# A helical minibinder for a DUF2383 domain-containing protein

A leucine near the start of a helix is the most distinctive residue of the site studied on this DUF2383 domain-containing protein from Pseudomonadota. In the starting model, side chains from two helices of a 65-residue minibinder converged on it. All structures here were predicted, and every binding outcome was computed from them rather than measured.

Target sequence: MASNHDISVLNGLIETTLDSVDGYRRSASEASAGQFAAMFSERANERQQVVQQLQQEVRRLGGTPEDDGSVLAAAHRTFLSIRDSLTGKGDDSQVIAEVERGEDFLRNKWETALADAELGQETRQLITQAYESVRRGAEQARALNQGMSGSSSMGSSSL

Starting binder: PTSEELLKIVYDVSVMFQNAIVKQYDKKGGLSDSDMDIIDMFAPDYPEFVDDVAEMIKEVEEANN

Computed backbone of the complex, before any changes:
């Protein structure tokens, strides 16, 4: 009973985090990515590793891990791509603002999971450990959007 | 792009998103809180897009006259 709840929470996080992976990989392949393409690819790889950790825990609990992102998230990303292509809104400031919005969405889903009092101890420990990567990513996106300064933050593999 | 092509793109985006709602509902047996949050992100973005395209249509029609 508790395992079924934990599996449900973990699969929700897997879906949302796969949306982040898919978003970064798609964004890295688009012309609007510009100077951020390498950063987006590295973040996709980081988030793929988080997904794999969650999937392993779902299997350990006897569940079937989610392996697809949301059809809605994919459609929303396609809409944004069409909009940016048509309106020419692909400048660095707009690209980073959209990254921050996506990172805030992901962080909120993880924080909701952390607040779930019904989680088993091992599930909570895994989510807590992986959340540090998610929180750090959202903070870095916010700092980049707010700063838009001459300092170089693009060389770090931790972005 | 012509005015007609721009209008079609606006329409096709709306249809695409509506179809995505149906597909996600069928896949999951309903919409989760996360699905509803995605809809809530689209809800203000789409009218803004429509306004942007309307301005583009004005520009295209001025260039053709």
């Amino acid at each position: 009973m508790a395992s079924n709840h934990d599996i449900s929470v973990l699969n929700g996080l897997i879906e949302t985090t796969l949306d982040s992976v898919d978003g970064y990989r798609r964004s890295a392949s688009e012309a609007s990515a510009g100077q951020f393409a390498a950063m987006f690819s590295e973040r996709a790889n980081e988030r793929q590793q988080v997904v794999q950790q969650l999937q392993q825990e779902v299997r350990r609990l006897g569940g079937t891990p989610e392996d697809d992102g949301s059809v809605l998230a994919a459609a929303h990303r396609t809409f944004l791509s069409i909009r940016d292509s048509l309106t020419g809104k692909g400048d660095d400031s707009q690209v980073i603002a959209e990254v921050e919005r996506g990172e805030d969405f992901l962080r909120n889903k993880w924080e909701t999971a952390l607040a779930d009092a019904e989680l088993g101890q091992e599930t909570r420990q895994l989510i807590t450990q992986a959340y540090e990567s998610v929180r750090r990513g959202a903070e870095q996106a916010r700092a980049l959007n707010q700063g838009m300064s001459g300092s170089s933050s693009m060389g770090s593999s931790s972005l | 792009p012509t005015s007609e092509e721009l209008l079609k793109i606006v329409y096709d985006v709306s249809v695409m998103f509506q179809n995505a709602i149906v597909k996600q509902y069928d896949k999951k047996g309903g919409l989760s809180d996360s699905d509803m949050d995605i809809i809530d992100m689209f809800a203000p973005d789409y009218p803004e897009f429509v306004d942007d395209v309307a301005e583009m249509i004005k520009e295209v029609e001025e260039a053709n006259n």

That leucine, target L72, began a largely hydrophobic strip running through A75 and F79 to L86, bordered by the charged E15, K89, R101 and K109. Each mutant carried one replacement in the binder and was compared with the reference, the best design up to that point.

## The hydrophobic strip and its borders

With L6K, predicted affinity fell sharply. Binder L6, in the first helix, had rested against target L86, whereas the lysine found no steady partner. A charged side chain was probably a poor cover for this nonpolar end of the site.

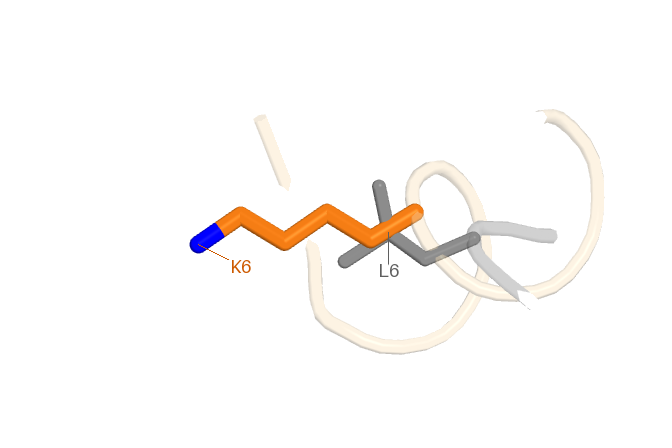
L6K with the old binder laid onto the new pose, the old side chain in gray and the new in orange; target residues, blue in the close-ups, are too distant to be drawn here. Dashes in these pictures mark polar contacts in a single prediction; a bond that most other predictions lack is treated as absent in the text.

D45P was expected to be a weaker binder. From the second helix, the aspartate had hydrogen-bonded to target H76, touched F79 and formed a salt bridge with R101. Proline kept none of these contacts and, lacking a backbone amide hydrogen, may also have strained the helix.

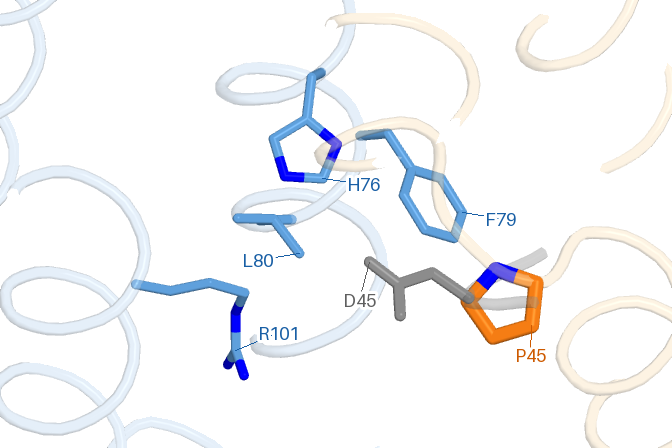
D45P with target H76, F79, L80 and R101.

L31N scored far below the reference. The leucine, in the loop between the binder's helices, had only grazed target L72, and asparagine made no lasting contact. Binder Q24 also lost its hydrogen bond to target E15, although K27 gained a salt bridge there. The leucine may have served mainly to hold the loop and its neighbors in position.

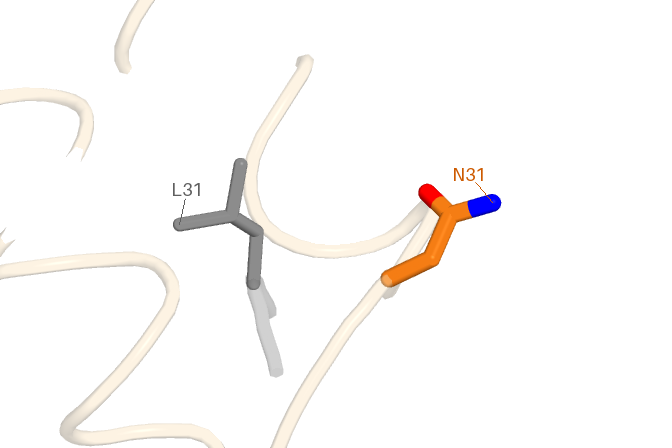
L31N with the old binder laid onto the new pose and no target residue near enough to draw.

E48M left predicted affinity essentially unchanged. This second-helix glutamate had paired with target K89, and methionine offered no stable contact in exchange. The salt bridge apparently contributed little, perhaps because binder D52 also paired with that lysine.

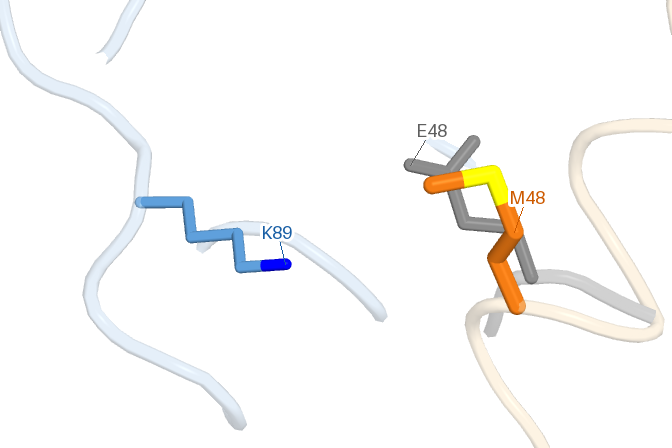
E48M beside target K89.

S34T raised predicted affinity. Near the start of the second helix, serine had only brushed target T16, F105 and K109, whereas threonine settled against F105 and K109. Its extra methyl group plausibly filled space beside the aromatic ring and the lysine's hydrocarbon stem. This mutant became the reference.

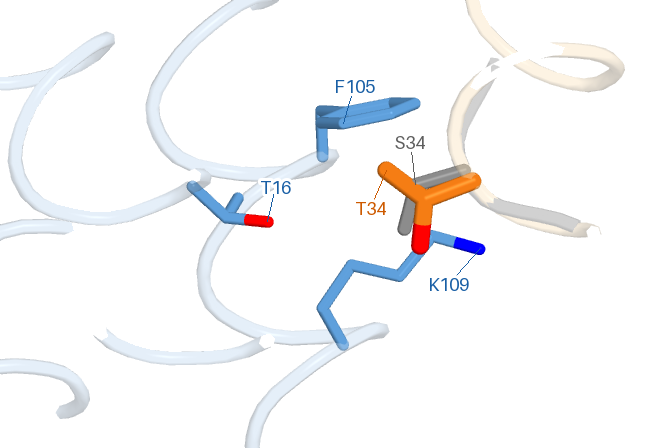
S34T with target T16, F105 and K109.

I9D was predicted to destabilize the complex. Both the isoleucine and the aspartate reached target L86 from the first helix, so the contacts alone did not explain the decline. The likely cost was placing a carboxylate, which favors water, against a hydrocarbon surface.

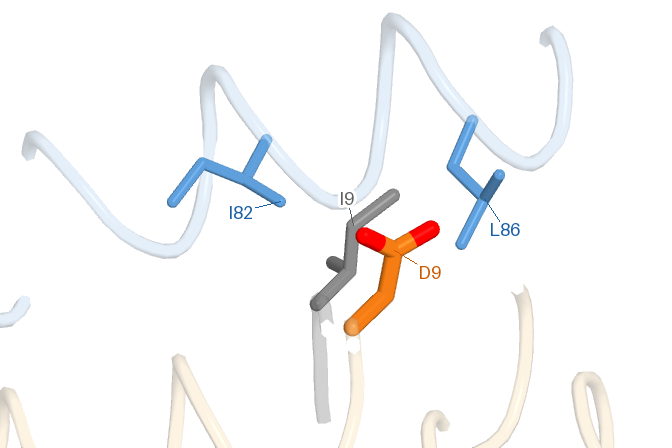
I9D with target I82 and L86.

## Around target E15, V71 and L72

Predicted affinity decreased steeply with D35E. The second-helix aspartate had lain against target L72, despite the like charge of E15 nearby. Glutamate held no steady contact, and binder Q24 lost its hydrogen bond to E15 and its packing with S70 and L72. Since the charge was unchanged, the added length probably disturbed a tight fit.

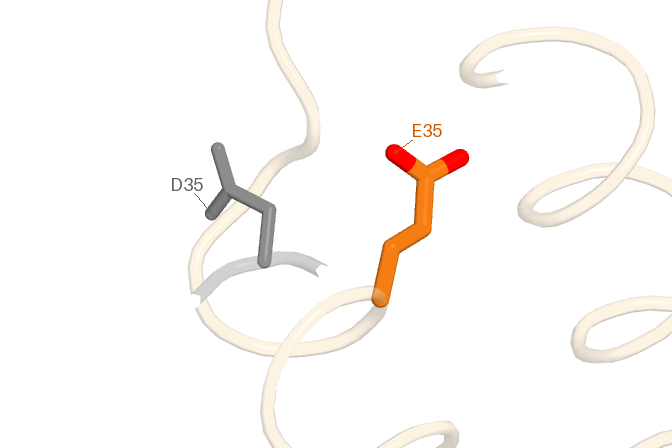
D35E with the old binder laid onto the new pose and no target residue within drawing range.

K23L scored level with the reference. Lysine and leucine each met target V71 from the first helix, suggesting that a stretch of hydrocarbon sufficed there, with or without a terminal charge.

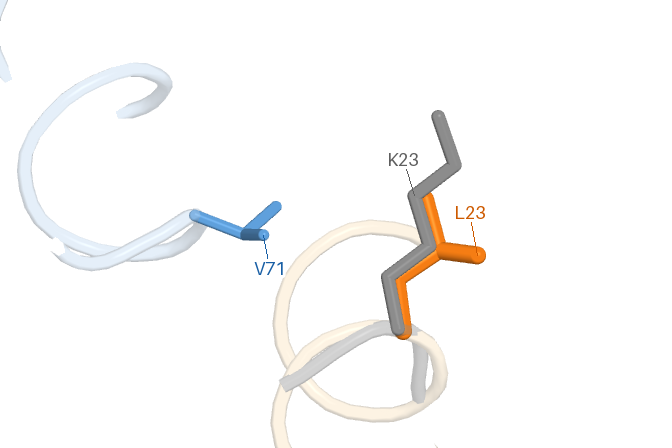
K23L beside target V71.

Q24I was expected to be a much weaker binder. Late in the first helix, the glutamine had hydrogen-bonded to target E15 and the backbone of V71 while lying against S70 and L72. With isoleucine, the binder could not be placed reliably on the target. A nonpolar side chain cannot supply those hydrogen bonds, which may have fixed the binder's orientation.

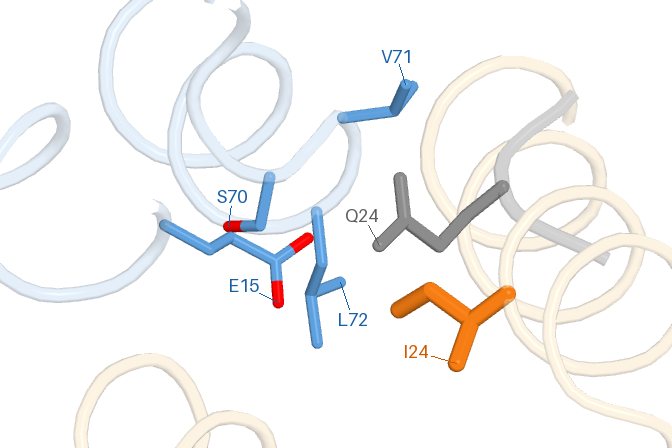
Q24I with target E15, S70, V71 and L72.

I21M made no appreciable difference to predicted affinity. Methionine preserved the isoleucine's contact with target L72, so this first-helix position seemed to accept either hydrophobic shape.

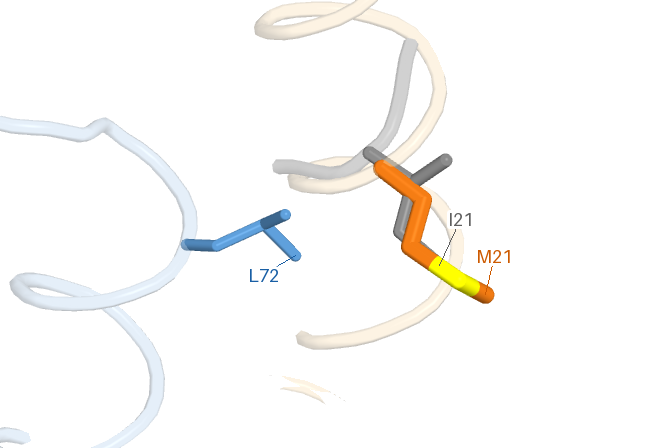
I21M beside target L72.

## Around target F79

Y46N was predicted to destabilize the complex severely. The second-helix tyrosine had made only marginal contact with target F79, and asparagine had no consistent partner. The wider interface shifted: binder L6, V13 and F17 lost target L86, I82 and H76, respectively, while E48 reached R101 and D52 met F79 and R83. The ring may therefore have supported the binder's own helical packing.

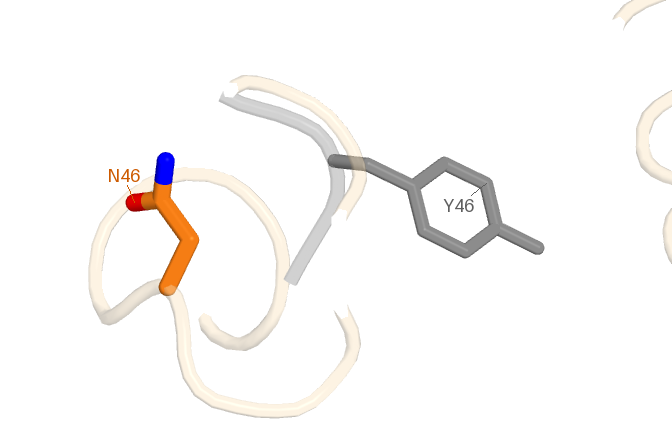
Y46N with the old binder laid onto the new pose and no target residue close enough to show.

F49I brought a large fall in predicted affinity. From the second helix, phenylalanine had spanned target F79, R83 and L86, but isoleucine no longer reached L86. Contacts also rearranged elsewhere, with binder F17 moving from target L72 and H76 to F79. The smaller, branched side chain probably could not cover the surface that the flat ring had.

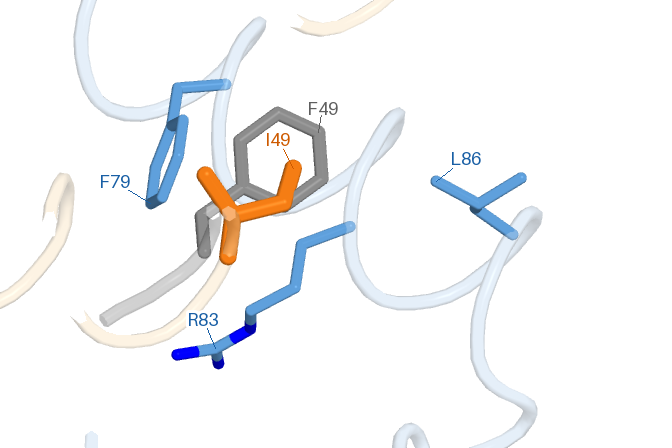
F49I with target F79, R83 and L86.

M16L scored above the reference. Like methionine, leucine lay against target A75, T78 and F79 from the first helix. Elsewhere, binder F17 exchanged target L72 and H76 for F79, I21 left L72, F42 met R101, and the M41 backbone gained a hydrogen bond to R101. Some of these shifts had also accompanied F49I, so they could not by themselves explain the gain. Leucine, less flexible and well suited to helices, may simply have fitted better. The replacement joined S34T in the new reference.

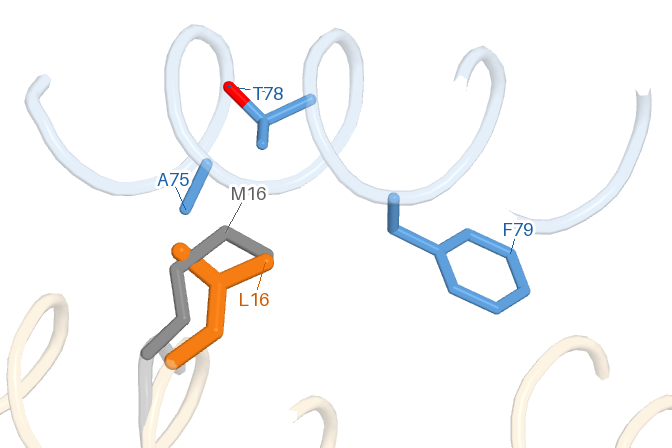
M16L with target A75, T78 and F79.

## The binder residues facing target E15

Predicted affinity dropped drastically with Q24F. The glutamine's hydrogen bonds to target E15 and the V71 backbone were unavailable to phenylalanine, and the model gave no trustworthy binding arrangement. Together with Q24I, this suggested that neither aliphatic nor aromatic bulk could substitute for the amide.

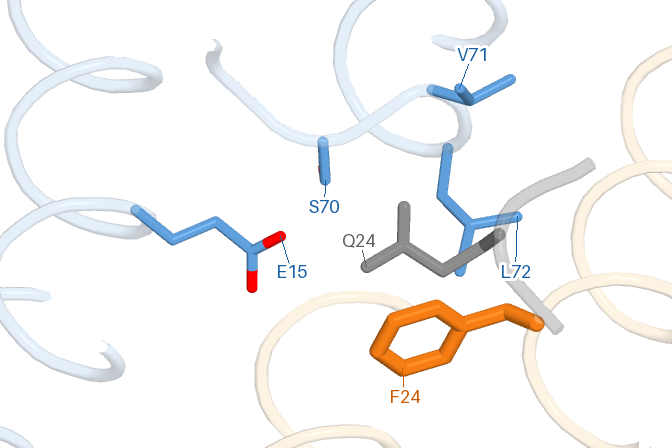
Q24F with target E15, S70, V71 and L72.

D35H was expected to bind far more weakly than the reference. Histidine removed the negative charge near target E15, yet the binder's placement became uncertain, leaving no dependable counterpart to the aspartate's contact with L72. Both glutamate and histidine are larger than aspartate, so size or local geometry probably mattered more than charge repulsion.

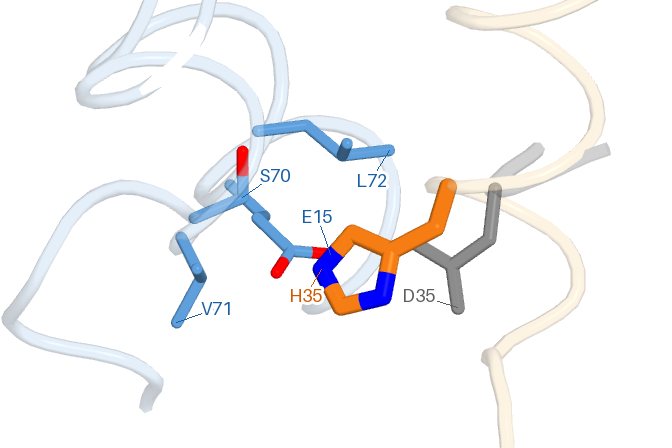
D35H with target E15, S70, V71 and L72.

K28R neither raised nor lowered predicted affinity noticeably. At the end of the first helix, arginine maintained the lysine's salt bridge with target E15, consistent with either positive group serving equally well.

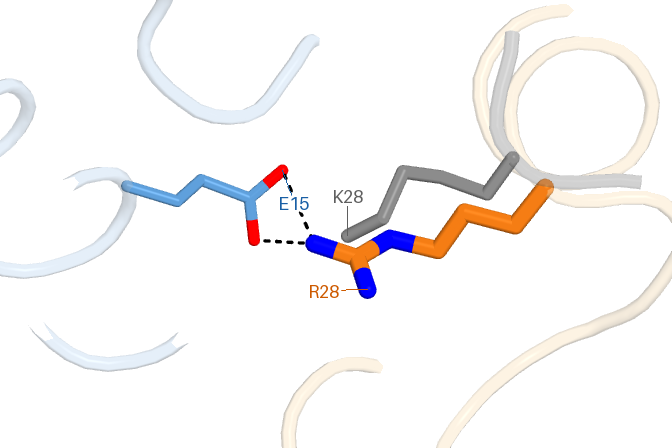
K28R beside target E15.

## The resulting design and the preferences of the site

The best design was M16L+S34T, which scored above the starting binder and had a confidently predicted interface.

Final binder: PTSEELLKIVYDVSVLFQNAIVKQYDKKGGLSDTDMDIIDMFAPDYPEFVDDVAEMIKEVEEANN

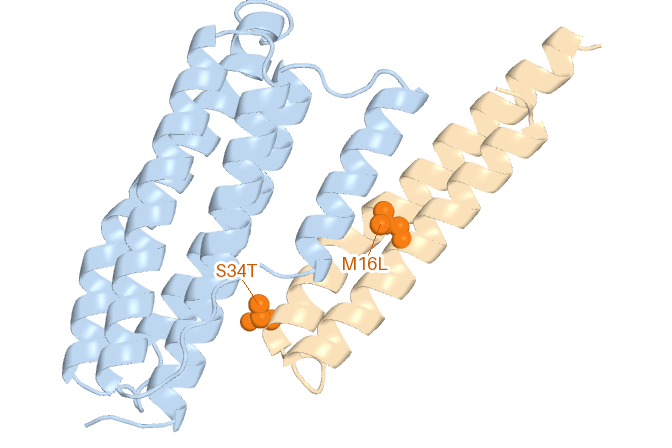
The final complex, with the target in pale blue, the binder in pale orange and the side chains that differ from the start as orange spheres.

The predictions favored nonpolar cover along the target's hydrophobic strip: binder L6 and I9 at L86, the aromatic F49 across F79, R83 and L86, and leucine at position 16 against A75, T78 and F79. Threonine was preferred to serine at position 34, beside target F105 and K109. The favored polar anchors were binder Q24, bonding to target E15 and the V71 backbone, and D45, engaging H76 and R101, although only proline was tested at the latter position. The compact D35 was preferred beside target L72, and binder L31 and Y46 appeared important despite little direct contact.

Binder positions 21, 23, 28 and 48 tolerated the replacements tried. The predictions argued against charges facing target L86, nonpolar residues at binder position 24, larger side chains at 35, proline at 45, a smaller branched residue at 49, and small polar residues at 31 or 46.